Q: An arginine in a loop of the transcriptional activator HlyU, from a Phyllobacteriaceae bacterium, meets two aspartates of a 79-residue minibinder at once. What surrounds it?

The target sequence is: MSFLKKLFGLGGAAAPADEPAAETRDYKGYVIAAAPLREGAQWRLAGSVSRETDKGRQEHRFIRADVFADRADAIRFAFMKGERLVDELGENVFL

The starting binder is: MEKEEKIRKLLRQIVYQIKDAREDTKAYIKYILEEGKEAGEFDEEEVEAVIYEIRQQMKRLNKMFKKLYELVKELEEEQ

Here is the predicted structure of the unmutated complex.
């Protein structure tokens, strides 16, 4: 069921041909993906926090009501949101 | 003591998770309402996927409460 991949663009496969790929950043041992969703002329804040472990991949997806005209702003705030999740929840981010 | 600090930290994390889940839920609901308005009806698969994501937030919160319970039990055993 890849509704969320299609909805949020996190998988990239359903994205329009001219839509940029998701950006990632390593943060405190976690991978933060900034994957804003195109909504007309605007970009919705969305992304994920993930980690590979010996027991498999863990992931925490997020979305917000915030939209931006400039994709770079959406990217910046998505990284800030993902980093906040890591800082606030630590190991509990994947419960 | 160390256990008391872990309990305080977990309580703060629980408050954060509640606030964060509220914002996530608002965004998911806004999305579904806009989609339904544009399409003239709701897509059942989209609604179910949104419910799934909201449930993940609730499951996380429930697991945090379970951890809190266990920490409190451990503190009582140490006293």
């Amino acid at each position: 069921m890849s509704f969320l991949k299609k909805l949020f663009g996190l998988g990239g496969a359903a994205a329009p041909a001219d839509e940029p790929a998701a950006e990632t950043r390593d943060y405190k041992g976690y991978v933060i993906a900034a994957a804003p969703l195109r909504e007309g002329a605007q970009w919705r804040l969305a992304g994920s926090v993930s980690r590979e472990t010996d027991k498999g991949r863990q992931e925490h997806r997020f979305i917000r009501a915030d939209v931006f005209a400039d994709r770079a702003d959406a990217i910046r705030f998505a990284f800030m949101k993902g980093e906040r999740l890591v800082d606030e929840l630590g190991e509990n981010v994947f419960l | 003591m160390e256990k008391e600090e872990k309990i305080r930290k977990l309580l703060r994390q629980i408050v954060y998770q509640i606030k964060d889940a509220r914002e996530d839920t608002k965004a998911y609901i806004k999305y579904i309402l806009e989609e339904g308005k544009e399409a003239g009806e709701f897509d059942e698969e989209e609604v179910e996927a949104v419910i799934y994501e909201i449930r993940q937030q609730m499951k996380r919160l429930n697991k945090m409460f379970k951890k809190l319970y266990e920490l409190v039990k451990e503190l009582e055993e140490e006293q």

A: That is target R64, paired with binder D20 and D24. The binder's first helix also meets target I63, K81 and L89, while its second reaches target H60 and L95. All structures and effects here are computed, not measured, and each outcome reflects how a prediction rates the interface. Every round edits the template, meaning the best binder so far.

Q: Round 1 makes Q13K and D20W. Q13 hydrogen-bonds to target N92 and the L89 backbone, and D20 forms salt bridges with target R64 and K81. What happens?

A: The pair is predicted to be strongly deleterious. The binder has no reliable placement, so new contacts cannot be read. Either loss of polar partners could be responsible.

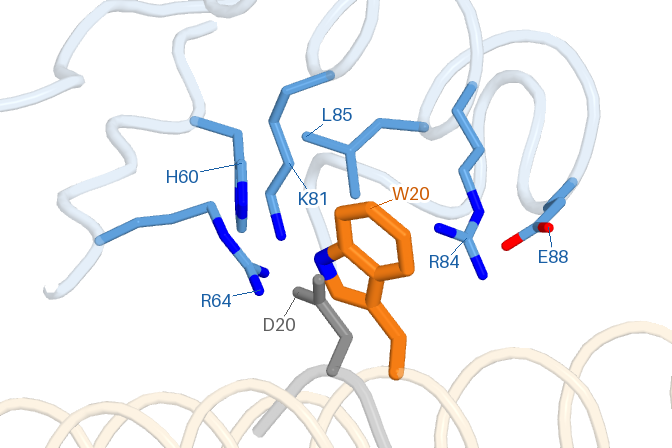
D20W near target R64 and K81, with the old side chain gray, the new one orange and target residues blue. In every panel, a dashed line is a polar contact in that particular model; the text follows the consensus of the predictions, so the two can differ.

Q: What about E53A, in the second helix, where the glutamate pairs with target R61?

A: It is predicted to be neutral. The alanine rests against target F8, and binder E45 gains a salt bridge to target K5, perhaps offsetting the lost one.

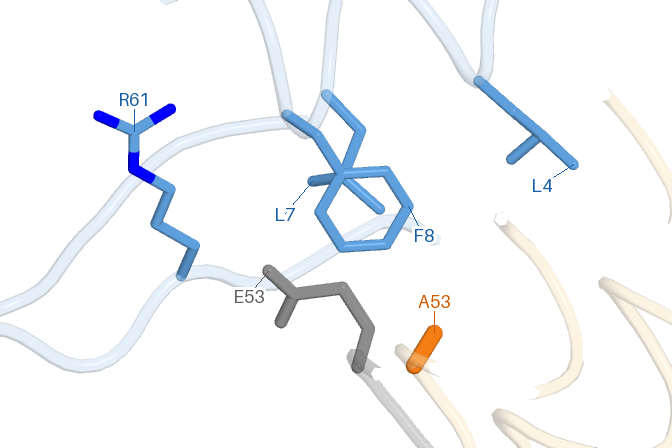
E53A beside target F8 and R61.

Q: Round 3 combines Y28N and R60N. Y28 lies against target I63; R60 contacts target H60 and L95 and hydrogen-bonds to the V93 and L95 backbone.

A: The prediction is strongly deleterious. N28 only grazes target I63, and N60 keeps just target L95. Asparagine may be too short at either position.

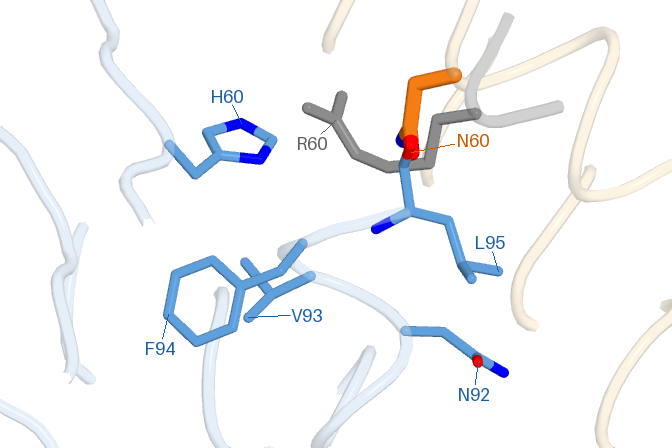
R60N with target H60, V93 and L95.

Q: And K30R, at a first-helix lysine without a steady target partner?

A: That comes out neutral in the prediction. The arginine merely brushes target A65, and new salt bridges from binder D43 and E45 to target K5 bring no net gain.

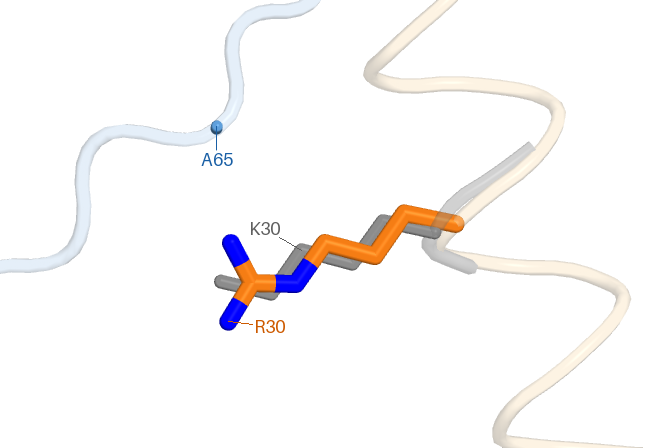
K30R near target A65.

Q: Round 5 makes A49G and K67R in the second helix. A49 has no lasting contact, and K67 hydrogen-bonds to target N92.

A: Together they are predicted to be neutral. G49 scarcely reaches target L4, and R67 keeps the hydrogen bond, so the interface probably changes little.

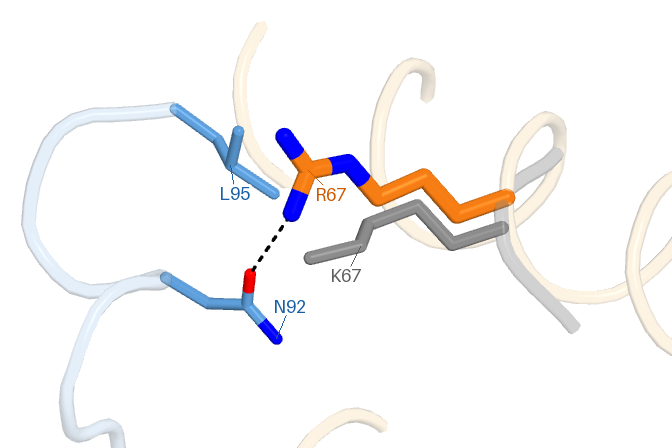
K67R with target N92 and L95.

Q: How do L11I and Y16G fare? L11 has no steady partner, while Y16 hydrogen-bonds to target K81 and lies across R84, L85, E88 and L89 of the same target helix.

A: They are predicted to be deleterious. Neither new residue holds a contact, though binder Q17 now meets target L89. Losing the ring is the likelier cause, but it is not isolated here.

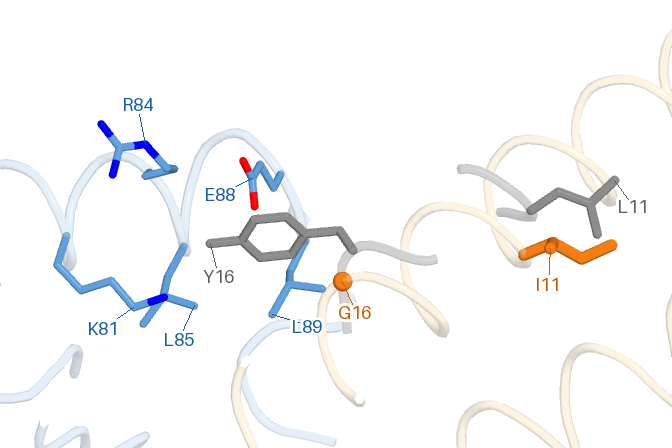
Y16G and L11I, with target K81, R84, L85, E88 and L89.

Q: What if that tyrosine alone changes, as Y16R?

A: This is also predicted to be deleterious. Arginine forms a salt bridge with target E88 but gives up the other partners. One charge pair apparently cannot replace the ring's broad coverage and hydrogen bond.

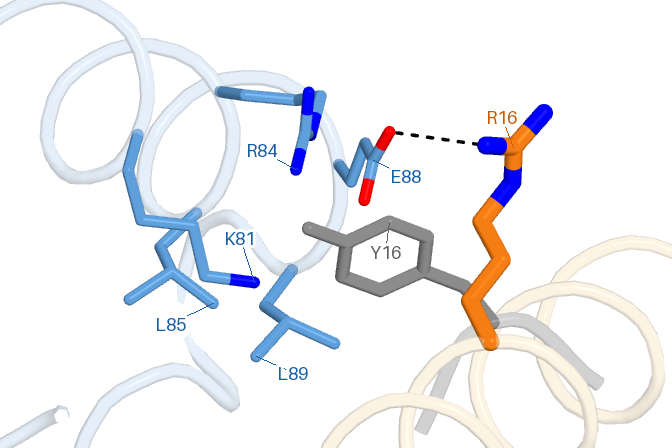
Y16R with target K81, E88 and L89.

Q: Round 8 is K67I, at the lysine bonded to target N92.

A: The predicted effect is neutral. Isoleucine settles against target L95, so the hydrogen bond seems dispensable, or replaceable by nonpolar contact.

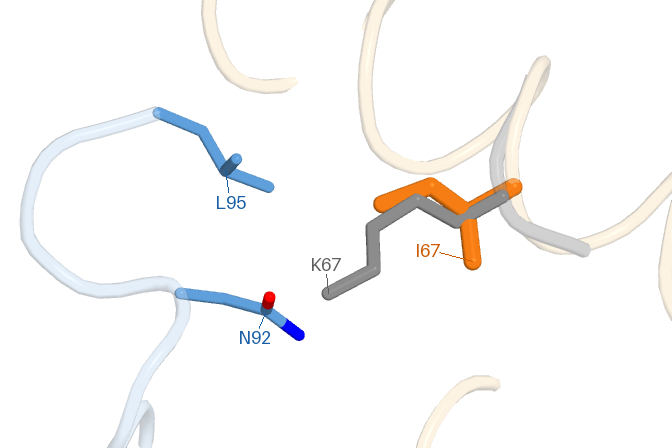
K67I beside target N92 and L95.

Q: Next come Q13Y and R60E. Q13 holds target L89 and N92, and R60 holds target H60, V93 and L95.

A: The combination is predicted to be strongly deleterious, and no dependable arrangement emerges. A bulky ring might disrupt the glutamine's bonds, and glutamate cannot donate hydrogen bonds as arginine does, but their shares are unknown.

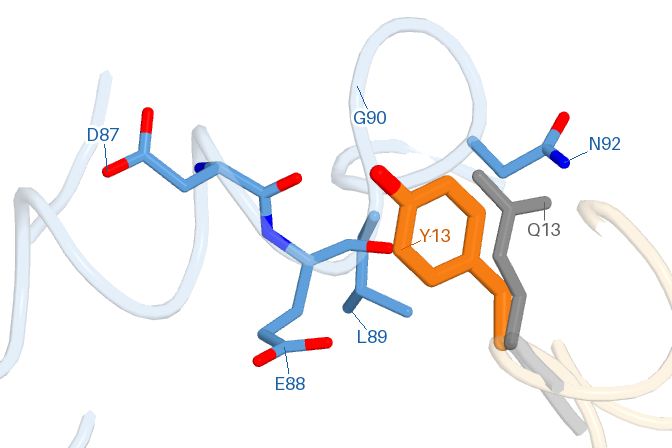
Q13Y laid onto the earlier pose, near target E88, L89 and N92.

Q: Round 10 makes Y28R, replacing the ring that lies against target I63.

A: It is predicted to be beneficial, and this design replaces the start as the template. Arginine keeps that contact, while binder D24 gains a hydrogen bond to the target I63 backbone. A long, flexible side chain may let the helix fit this region better.

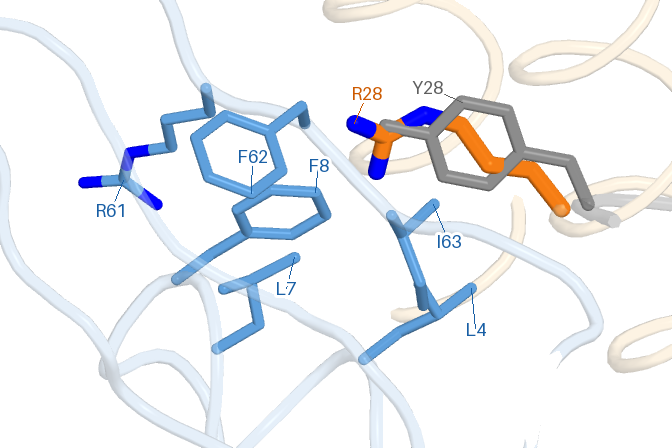
Y28R with target R61, F62 and I63.

Q: What of E46S with R60K? In this template, E46 bonds to target S2 and touches target K5; R60 bonds to target H60 and the V93 backbone and touches target L95.

A: The predicted result is strongly deleterious. S46 keeps the bond to target S2 and meets target L4. K60 retains target V93 and L95 but loses H60. That suggests arginine's flat, branched tip matters, though E46S may contribute.

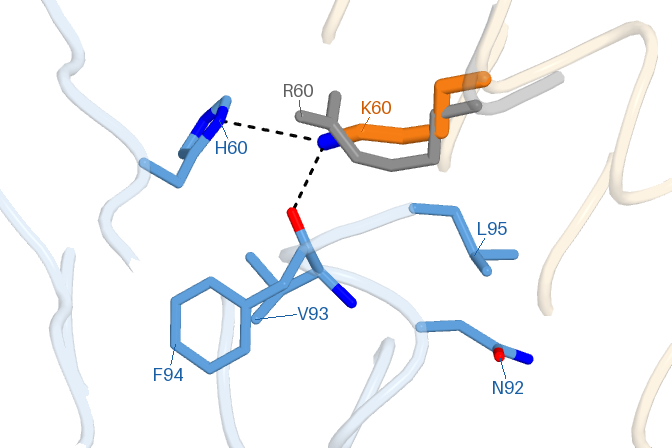
R60K with target H60, V93 and L95.

Q: Round 12 is E53Y, where the glutamate now rests against target F8 and R61.

A: It is predicted to be deleterious. Tyrosine touches the same two residues, so the contacts offer no clear explanation.

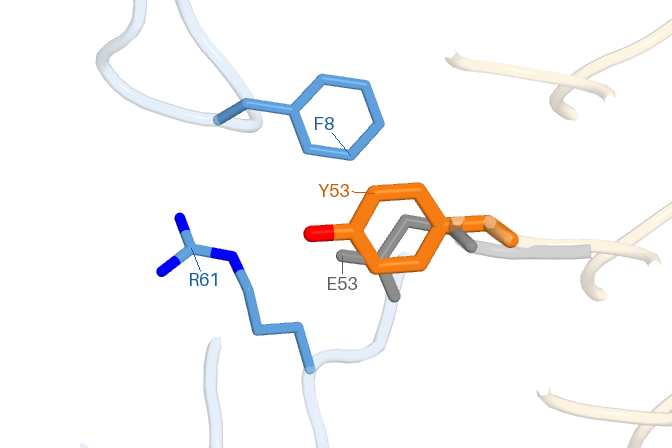
E53Y beside target F8 and R61.

Q: And Y31K with E45A? Y31 bonds to target S2 and the F3 backbone and leans on F3, while E45 only skims target K5 and L10.

A: The pair is predicted to be beneficial, and both edits enter the template. The binder shifts: D24 now bonds to the backbone of target A65 instead of I63, and A45 grazes target F3. K31 sits near target R44 and D24 near target D66, both like-charge pairings, so the gain may come from the overall repositioning.

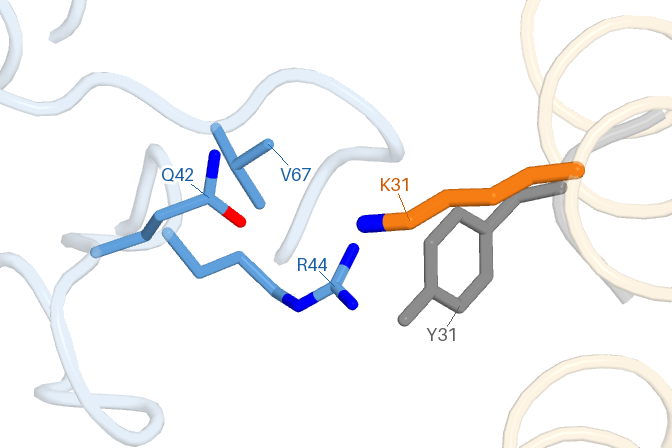
Y31K near target Q42, R44 and V67, with the old binder laid onto the new pose.

Q: Round 14 makes D24N and K31H. D24 pairs with target R64 and bonds to the target A65 backbone, close to target D66; K31 neighbors target R44.

A: These are predicted to be deleterious. N24 loses the salt bridge but bonds to the backbone of target I63 and A65, and H31 hardly reaches target R44. Binder R28 loses a backbone bond to target I63. Relieving like charges is apparently not enough.

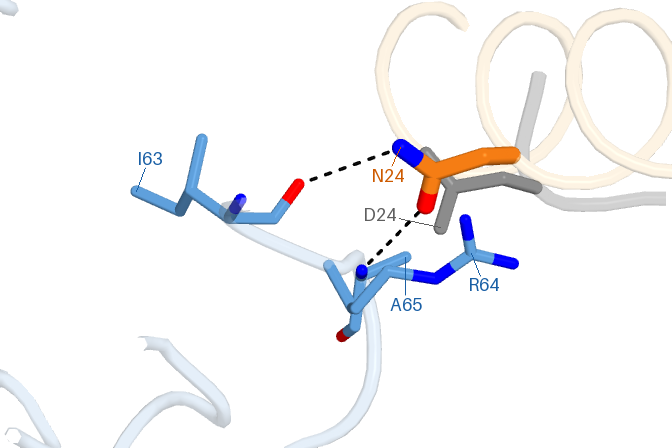
D24N with target I63, R64 and A65.

Q: Suppose the same D24N comes with Q17A, at a glutamine that just brushes target L89?

A: Then the prediction is neutral, and the template stays. N24 makes the same two backbone bonds, perhaps compensating for the salt bridge, and A17 has no steady partner. The contrast hints that K31H is the liability in round 14.

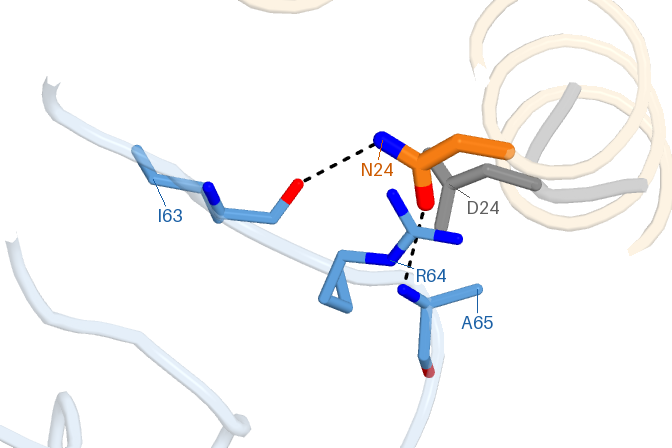
D24N beside target I63, R64 and A65.

Q: Round 16 pairs R28K with R60A. R28 bonds to the target I63 backbone and touches target A65; R60 bonds to target H60 and the R61 backbone.

A: This is predicted to be strongly deleterious. The binder moves, leaving K28 against target L4 and A60 against target L95. Losing both arginines' hydrogen bonds plausibly unseats it, though neither edit is isolated.

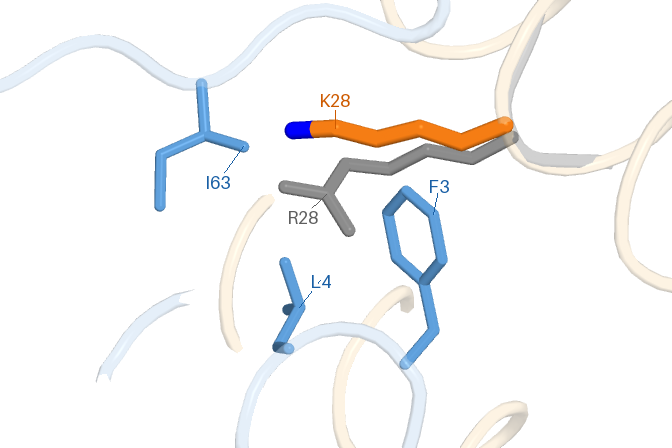
R28K near target F3, L4 and I63, with the old binder laid onto the new pose.

Q: How about Y16H and E48D? Y16 still bonds to target K81 and covers target R84, E88 and L89, while E48 skims target S2.

A: They are predicted to be deleterious. Neither replacement keeps a steady contact. Histidine's smaller ring probably cannot span that helix surface, consistent with the other replacements of Y16.

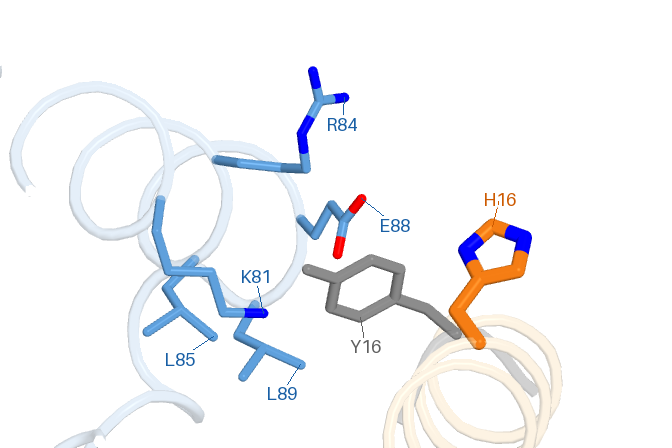
Y16H with target K81, R84, E88 and L89.

Q: Round 18 joins D24N and E53Y. D24 still engages target R64 and A65, and E53 now only grazes target I63.

A: The combination is predicted to be beneficial, and both edits are carried forward. N24 lies against target R64 and bonds to the target I63 backbone, while Y53 brushes target R64. Binder D43 and E46 gain target K6, and K31 meets target V67. Neither edit improves its earlier rounds, so the benefit likely depends on their combination or the altered surroundings.

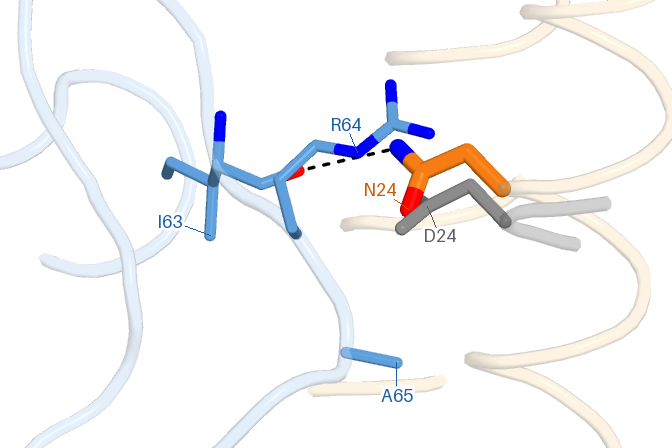
D24N near target I63, R64 and A65.

Q: And D20Q, at the aspartate bridging target R64 and K81?

A: It is predicted to be deleterious. Glutamine hydrogen-bonds to both, but binder Y16 loses its bond to target K81, and a new salt bridge from binder R12 to target E88 does not compensate. A negative charge seems to suit the space between two positive side chains.

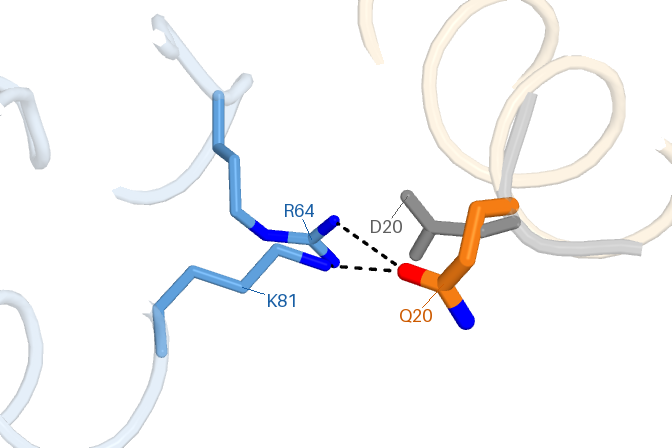
D20Q with target R64 and K81.

Q: Which design is best overall?

A: The round 18 template, carrying D24N, Y28R, Y31K, E45A and E53Y. Relative to the start, that set is predicted to be strongly beneficial.

Its sequence is: MEKEEKIRKLLRQIVYQIKDARENTKARIKKILEEGKEAGEFDEAEVEAVIYYIRQQMKRLNKMFKKLYELVKELEEEQ

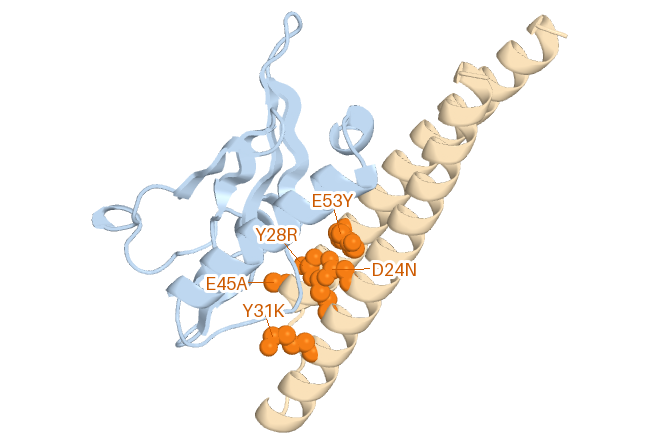
The final complex, with the target pale blue, the binder pale orange and side chains that differ from the start as orange spheres.

Q: So what does this target want from a binder?

A: The predictions favor tyrosine at binder position 16, covering the target helix from K81 to L89; aspartate at 20, between target R64 and K81; and arginine at 60, against target H60 and L95. They also favor keeping glutamine at 13 for target L89 and N92, although the evidence for 13 and 60 comes only from paired edits.

Near target I63 to A65, they favor arginine at 28 and a side chain at 24 that can hydrogen-bond to the backbone. Binder N24, K31, A45 and Y53 are supported only in combination, while positions 30 and 67 tolerate the replacements tried. The predictions argue against replacing the ring at 16, removing the charge at 20, shortening the arginine at 60, or counting on an extra salt bridge to make up for lost packing.